# Mutating a nanobody against a leaf beetle ACB domain

The target was an ACB domain-containing protein from Chrysomelidae: MLFMGVYYQSEQEKKFKTACETARKLSKRTPNNEVIELYSLYKQATVGNINVAKPADEFARKKWEAWHSKRGVTVNKAKEQYVAKVKYLSGVYT

The binder began as this 119-residue nanobody: QVQLVESGGGLVQAGGSLRLSCAASGSINSYSVMGWYRQAPGKQRELVATIDNDGITKYADSVKGRFTISRDNAKNTVYLQMNSLKPEDTAVYYCRHALITFYGEADYWGQGTQVTVSS

Predicted complex (target, then binder):
Amino acid sequence: MLFMGVYYQSEQEKKFKTACETARKLSKRTPNNEVIELYSLYKQATVGNINVAKPADEFARKKWEAWHSKRGVTVNKAKEQYVAKVKYLSGVYT
Amino acid sequence: QVQLVESGGGLVQAGGSLRLSCAASGSINSYSVMGWYRQAPGKQRELVATIDNDGITKYADSVKGRFTISRDNAKNTVYLQMNSLKPEDTAVYYCRHALITFYGEADYWGQGTQVTVSS
Repeated sequence: MLFMGVYYQSEQEKKFKTACETARKLSKRTPNNEVIELYSLYKQATVGNINVAKPADEFARKKWEAWHSKRGVTVNKAKEQYVAKVKYLSGVYT
Repeated sequence: QVQLVESGGGLVQAGGSLRLSCAASGSINSYSVMGWYRQAPGKQRELVATIDNDGITKYADSVKGRFTISRDNAKNTVYLQMNSLKPEDTAVYYCRHALITFYGEADYWGQGTQVTVSS
């Protein structure tokens, strides 16, 4: 039912947007691999599957590899994982 | 927003040395790759060297053993020490600062600094 789906999506979207705002305040002590993990989930959650070829440029390749690592994770699942990871990191790194 | 300020370019004789600097203003609470590109007249811009937050470096083959990239995270500054300079190193050198954040990405370029190596 479209209205039921819209209600669930709206609630999940609120949690995701709140997590994005919390992420802006995450500690600078957060490890690089966790920054990259959150970025990868963010791209999967906001764009979906990566659909561009692997670039030759070293700067672009690192961003590409991070996003590519989440290929196949649904948008909804990526949002759930992002929310959970932000909650975890905000508790561990102050 | 990150702003990049380059310095250290100039004219030098072959065999000489120069040290380029690029200071970045703004937050360092992101994963970043800093580096240098160069563009000679009539040629495409090419990668010279990169360094990431963990200090992992990469160099173009043409500069290996002669150039050293380093960064000072406290000053948000990346350096390129250029030794044993050759006329072929003549180019405009551009600083680049690519960010990966918890919520996106950004890519910044400096305005460029001229390096001229005379024979």

The target's site was largely helical, with hydrophobic and aromatic residues such as Val35, Leu38, Tyr39 and Phe59 alongside charged ones such as Arg24, Asp57 and Lys63. Nanobody numbering is sequential along the chain.

Every structure and outcome here came from computation rather than experiment. Each candidate mutated the baseline, the best design so far, and was compared with it.

## 1. Ser30Gly/Tyr103Asp

The binder's Ser30, in CDR1, had no steady contact, while Tyr103, in CDR3, lay against target Arg24 and Tyr42. The candidate ranked better and became the baseline. Asp103 kept both neighbors and formed a salt bridge with Arg24; Gly30 grazed target Asn32 and Val35. Charge pairing plausibly helped, though neither mutation was tested alone.

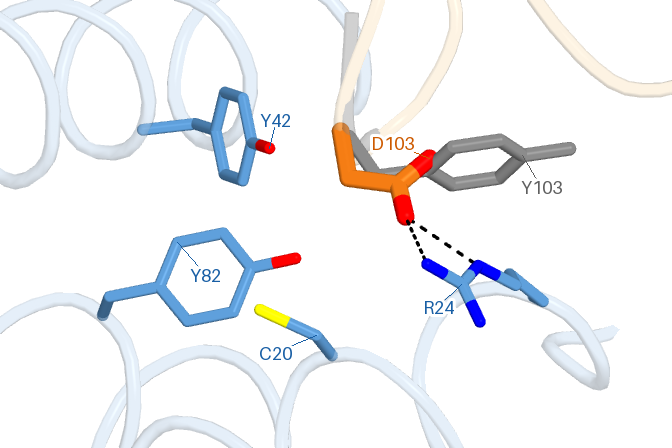
Tyr103Asp near target Arg24 and Tyr42, with the old side chain gray, the new one orange and target residues blue. Here and below, any dashes link polar atoms that lie close in one sampled model; the text counts only contacts that most of the models share.

## 2. Thr101Ile

In CDR3, Thr101 only brushed target Val35 and Tyr39. Isoleucine was predicted to destabilize the complex. Its contacts were just as faint, leaving the loss unexplained.

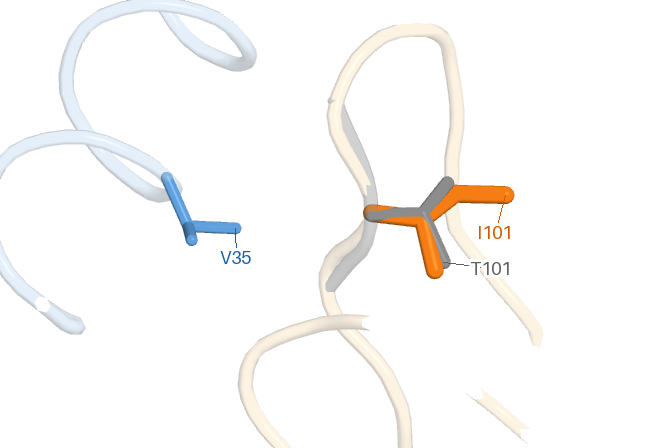
Thr101Ile beside target Val35.

## 3. Asp52Thr/Asn53Ser

Both CDR2 residues reached target Asn32, Asp52 lightly and Asn53 through a hydrogen bond. This pair ranked far worse. Neither replacement held a steady contact, and binder Glu105 lost its salt bridge to target Lys43. Serine may have been too short to reach Asn32.

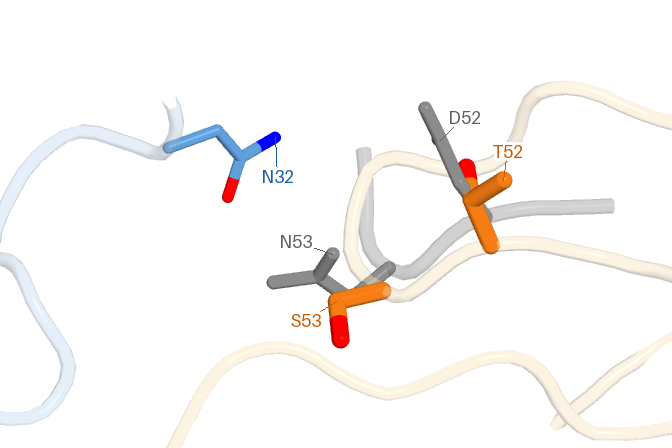
Asp52Thr and Asn53Ser with target Asn32.

## 4. Ala98His/Phe102Ile

Within CDR3, Ala98 rested on target Phe59, and Phe102 nestled among target Ala23, Leu26, Thr30, Val35 and Leu38. A large destabilization was predicted. His98 added a hydrogen bond to target Lys63, Ile102 touched Ala23, Arg24 and Leu38, and the bridge to Lys43 disappeared. Crowding at 98 or looser packing at 102 could have been responsible.

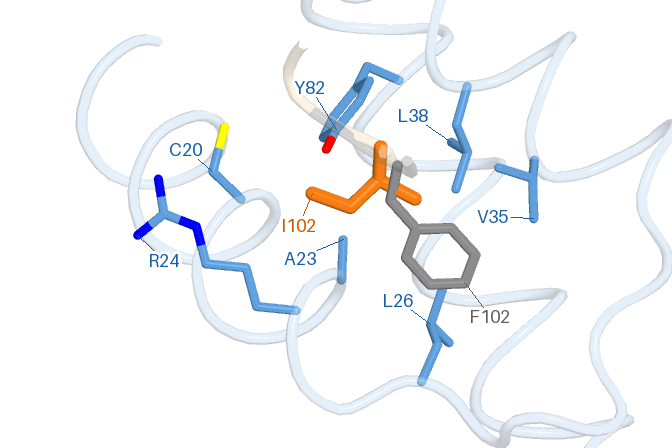
Phe102Ile among target Ala23, Leu26, Val35 and Leu38.

## 5. Asp52His/Asp54Met

In CDR2, Asp52 skimmed target Asn32 and Asp54 hydrogen-bonded to it. The candidate ranked far worse and could not be placed reliably on the target. Methionine is a poor hydrogen-bonding partner, which may have mattered, but the two effects were inseparable.

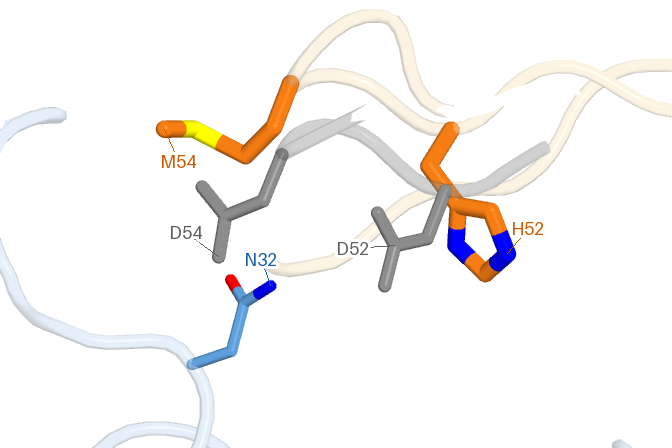
Asp52His and Asp54Met near target Asn32.

## 6. Glu105Ser

Glu105, in CDR3, hydrogen-bonded to target Tyr39 and formed salt bridges with target Lys43 and Lys63. Serine was predicted to stabilize the complex and was carried forward. It retained only Lys63, through packing and a hydrogen bond. The contacts did not explain the gain, though exposed salt bridges often barely repay the cost of shedding water.

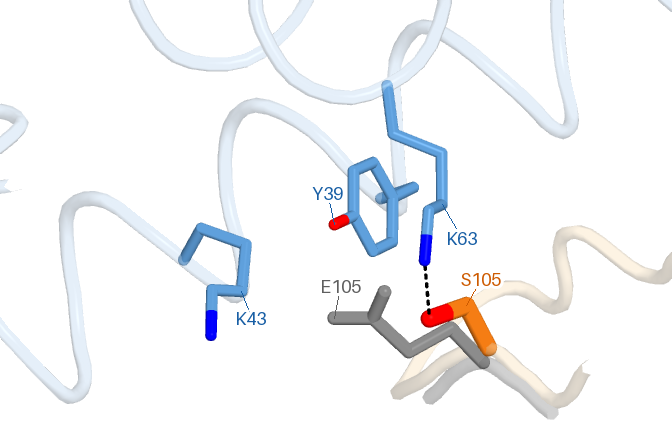
Glu105Ser with target Tyr39, Lys43 and Lys63.

## 7. Phe102Ile

The binder's Phe102 now lay against target Ala23, Arg24 and Leu38, with a backbone hydrogen bond to Tyr82. Isoleucine left the ranking about the same, and the baseline stood. It kept all but Arg24, so an aromatic ring seemed dispensable. That shifted suspicion for candidate 4 toward His98.

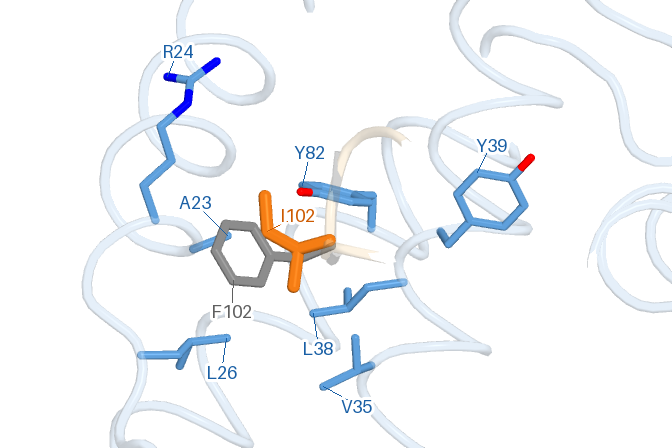
Phe102Ile near target Ala23, Leu38 and Tyr82.

## 8. Gly30Asn/Leu99Ser

CDR1's Gly30 lightly touched target Asn32 and Val35, as CDR3's Leu99 did target Phe59. Together the mutations ranked far worse. Asn30 pressed against Val35, Ser99 stayed marginal, and binder Asn29 lost its hydrogen bond to the backbone of target Leu26. CDR1 may have shifted, or leucine may have supported CDR3.

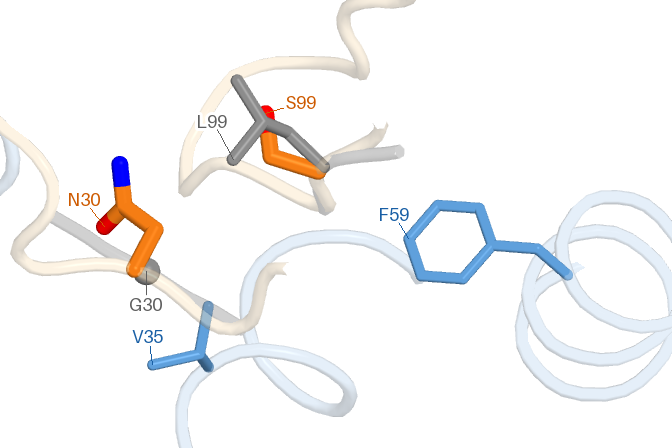
Gly30Asn and Leu99Ser with target Val35 and Phe59.

## 9. Phe102Tyr

This mutation added a hydroxyl to the binder ring contacting target Ala23, Arg24 and Leu38. Predicted stability hardly changed, so phenylalanine stayed. Tyrosine kept those neighbors but lost the backbone hydrogen bond to target Tyr82, suggesting that bond was not essential.

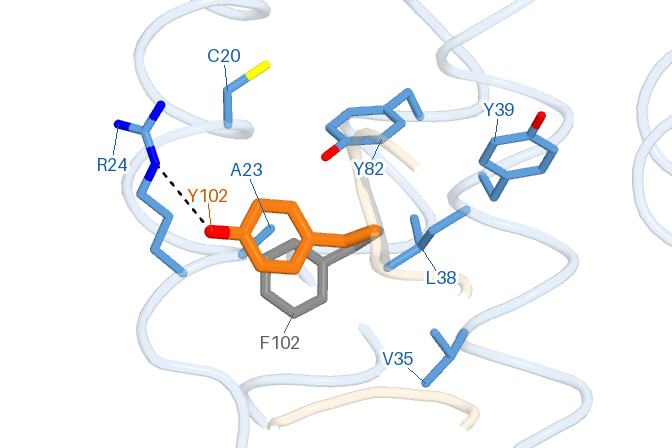
Phe102Tyr among target Ala23, Arg24, Leu38 and Tyr82.

## 10. Val33Leu/Ala98Gly

Val33 in CDR1 and Ala98 in CDR3 both leaned on target Phe59. The candidate ranked better and took over as baseline. Leu33 maintained that contact while Gly98 nearly withdrew; binder Asp107 gained contact with the ring and Tyr31 lost it. Removing a methyl group perhaps let Phe59 settle against the longer leucine.

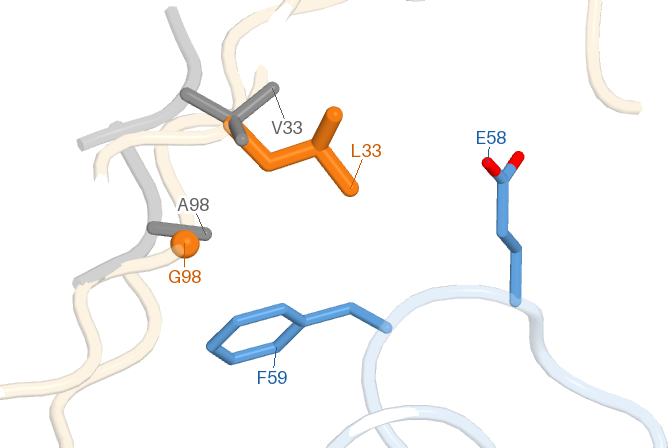
Val33Leu and Ala98Gly around target Phe59.

## 11. Asp103Asn/Ser105His

In CDR3, Asp103 paired with target Arg24 and touched Tyr42, while Ser105 now only grazed target Tyr39 and Lys63. The result ranked about level and was not adopted. Asn103 traded the salt bridge for a hydrogen bond to the backbone of target Cys20, and His105 packed against Tyr39 and Lys63. Either the bridge mattered little or the new contacts compensated.

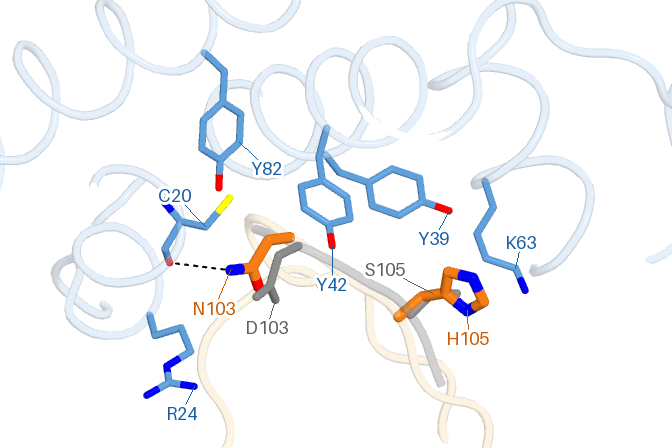
Asp103Asn and Ser105His with target Cys20, Arg24, Tyr39 and Lys63.

## 12. Ile100Asn

Ile100, in CDR3, sat among target Tyr39, Phe59, Lys62 and Lys63. Asparagine was predicted to destabilize the complex severely. No dependable pose emerged. Aromatic rings and lysine stems make a greasy enclosure, probably unsuited to a polar amide.

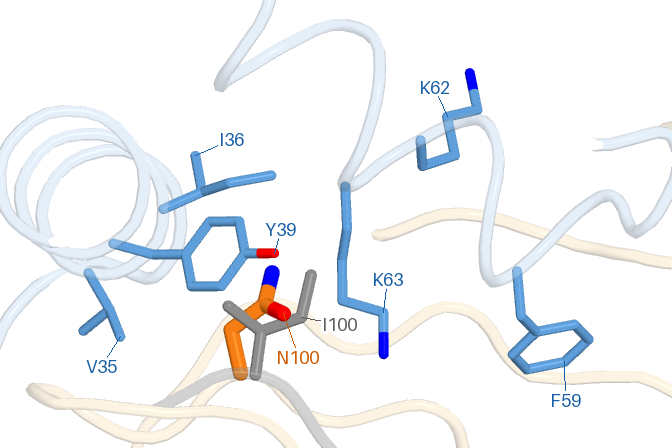
Ile100Asn among target Tyr39, Phe59, Lys62 and Lys63.

## 13. Tyr31Phe/Asp52Tyr

CDR1's Tyr31 covered target Asn32, Ile36 and Lys62; CDR2's Asp52 by now had no steady partner. The pair ranked worse. Phe31 kept the same neighbors and Tyr52 hydrogen-bonded to target Glu58, but binder Leu33 lost Phe59. That lost packing may have outweighed the new bond.

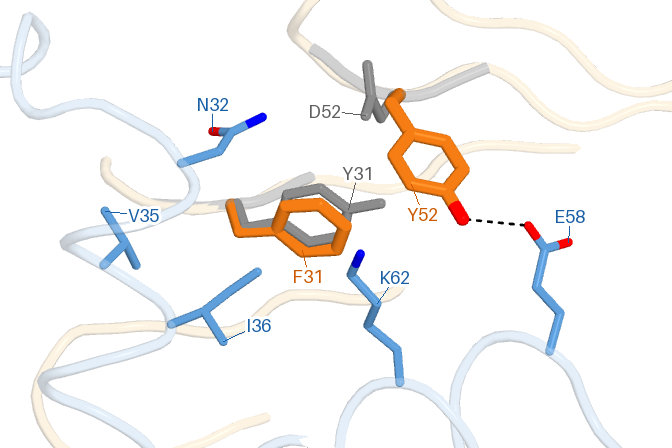
Tyr31Phe and Asp52Tyr with target Asn32, Ile36, Glu58 and Lys62.

## 14. Lys58Tyr

The binder's Lys58, in CDR2, sat near the likewise positive target Arg61. Tyrosine made no appreciable difference to the ranking and was not kept. It found no steady contact, and the repulsion it removed was presumably weak.

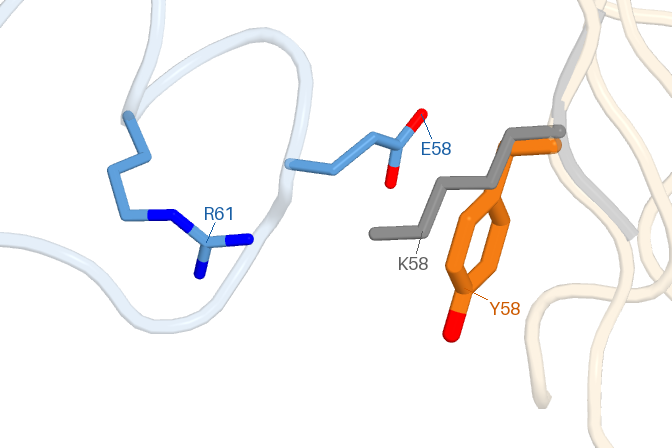
Lys58Tyr near target Glu58 and Arg61.

## 15. Arg96Thr/Ile100Phe

In CDR3, Arg96 formed a salt bridge with target Asp57 and touched Phe59, while Ile100 occupied its enclosure beside target Tyr39. The candidate ranked far worse, with no trustworthy pose. Losing the charge pair, overfilling the enclosure, or both might account for it.

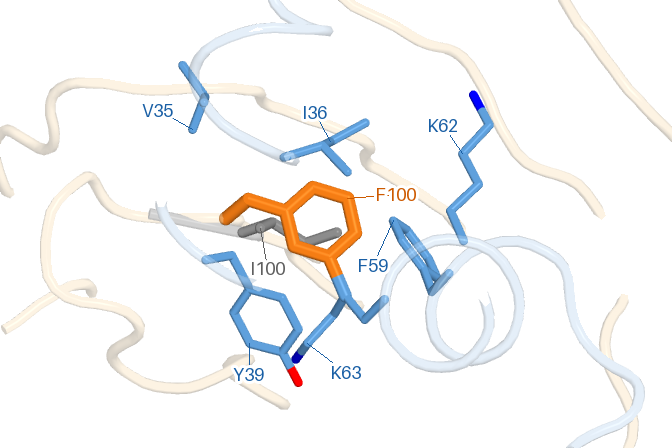
Ile100Phe with target Tyr39, Phe59, Lys62 and Lys63.

## 16. Gly98Ala

The binder's Gly98 scarcely met target Phe59. Restoring alanine was predicted to destabilize the complex. Ala98 regained the ring, but binder Asp107 lost it, and Tyr31 lost target Ile36. Even a methyl group apparently obstructed neighboring contacts, supporting a role for glycine in candidate 10.

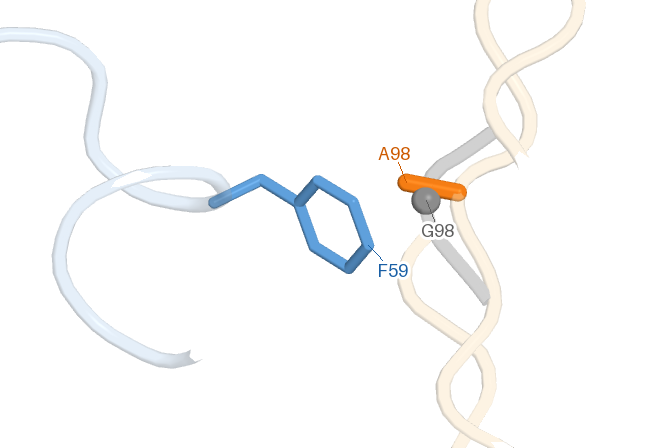
Gly98Ala beside target Phe59.

## 17. Tyr31His/Gly104Tyr

The binder's Tyr31 spanned target Asn32, Ile36 and Lys62, and Gly104 in CDR3 brushed target Tyr39. These mutations ranked far worse. His31 kept only Ile36, and Tyr104 added nothing. Binder Asp54 lost its bond to Asn32 and Ile100 lost target Phe59, which binder Tyr37 and Thr50 picked up, suggesting a shifted pose.

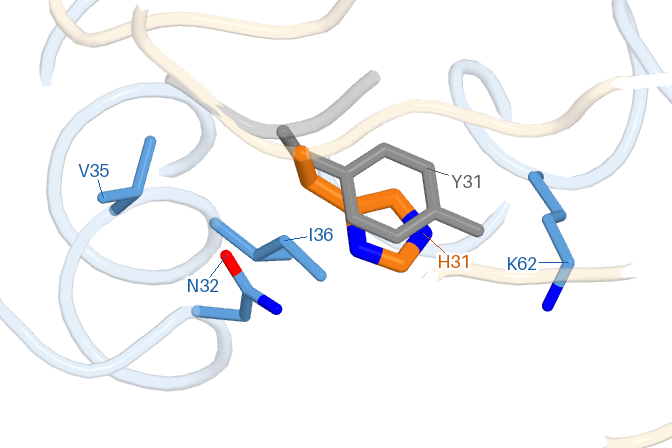
Tyr31His with target Asn32, Ile36 and Lys62.

## 18. Gly104Val

Here the binder's Gly104, with its faint contact to target Tyr39, changed alone. The predicted destabilization was large. Valine still only skimmed Tyr39, but binder Ile100 and Asp107 lost target Phe59, while framework Tyr37 and Leu47 gained contacts. Glycine probably permitted a loop shape that bulkier residues resisted.

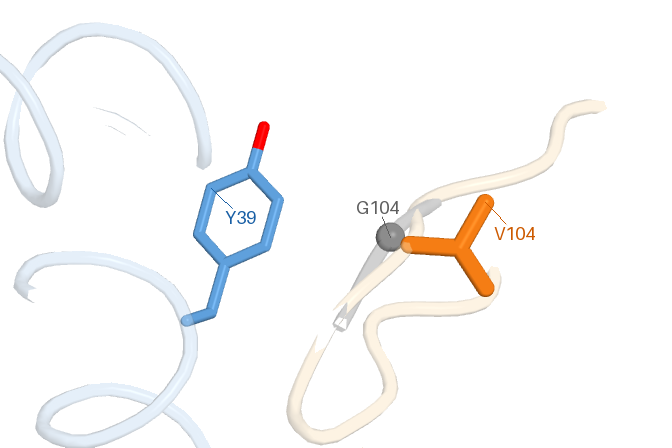
Gly104Val beside target Tyr39.

## What the target wanted

The overall best was candidate 10, carrying Ser30Gly/Val33Leu/Ala98Gly/Tyr103Asp/Glu105Ser. It ranked far better than the start, with a confidently predicted interface.

Its sequence was: QVQLVESGGGLVQAGGSLRLSCAASGSINGYSLMGWYRQAPGKQRELVATIDNDGITKYADSVKGRFTISRDNAKNTVYLQMNSLKPEDTAVYYCRHGLITFDGSADYWGQGTQVTVSS

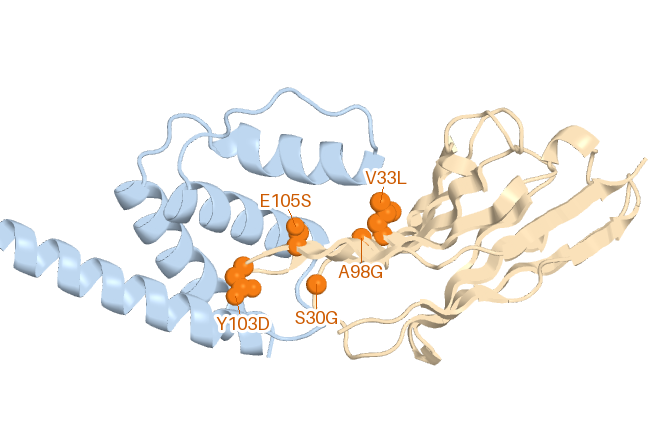
The final complex, with the target pale blue, the binder pale orange and side chains differing from the start as orange spheres.

The predictions favored a hydrophobic center, with binder Ile100 between target Tyr39 and Phe59 and binder Leu33 and Arg96 also against Phe59. Binder position 102, near target Ala23 and Leu38, accepted phenylalanine, isoleucine or tyrosine.

Around that center, the favored design kept Tyr31 over target Ile36 and Lys62, and Asn53 and Asp54 hydrogen-bonded to target Asn32. Binder Arg96 and Asp103 paired with target Asp57 and Arg24, although neither bridge was tested in isolation.

Small binder residues mattered too: the predictions preferred glycine at 98 and 104, and serine over glutamate at 105. They argued against a polar residue at 100, added bulk at those glycines, and disturbing the CDR2 residues facing target Asn32.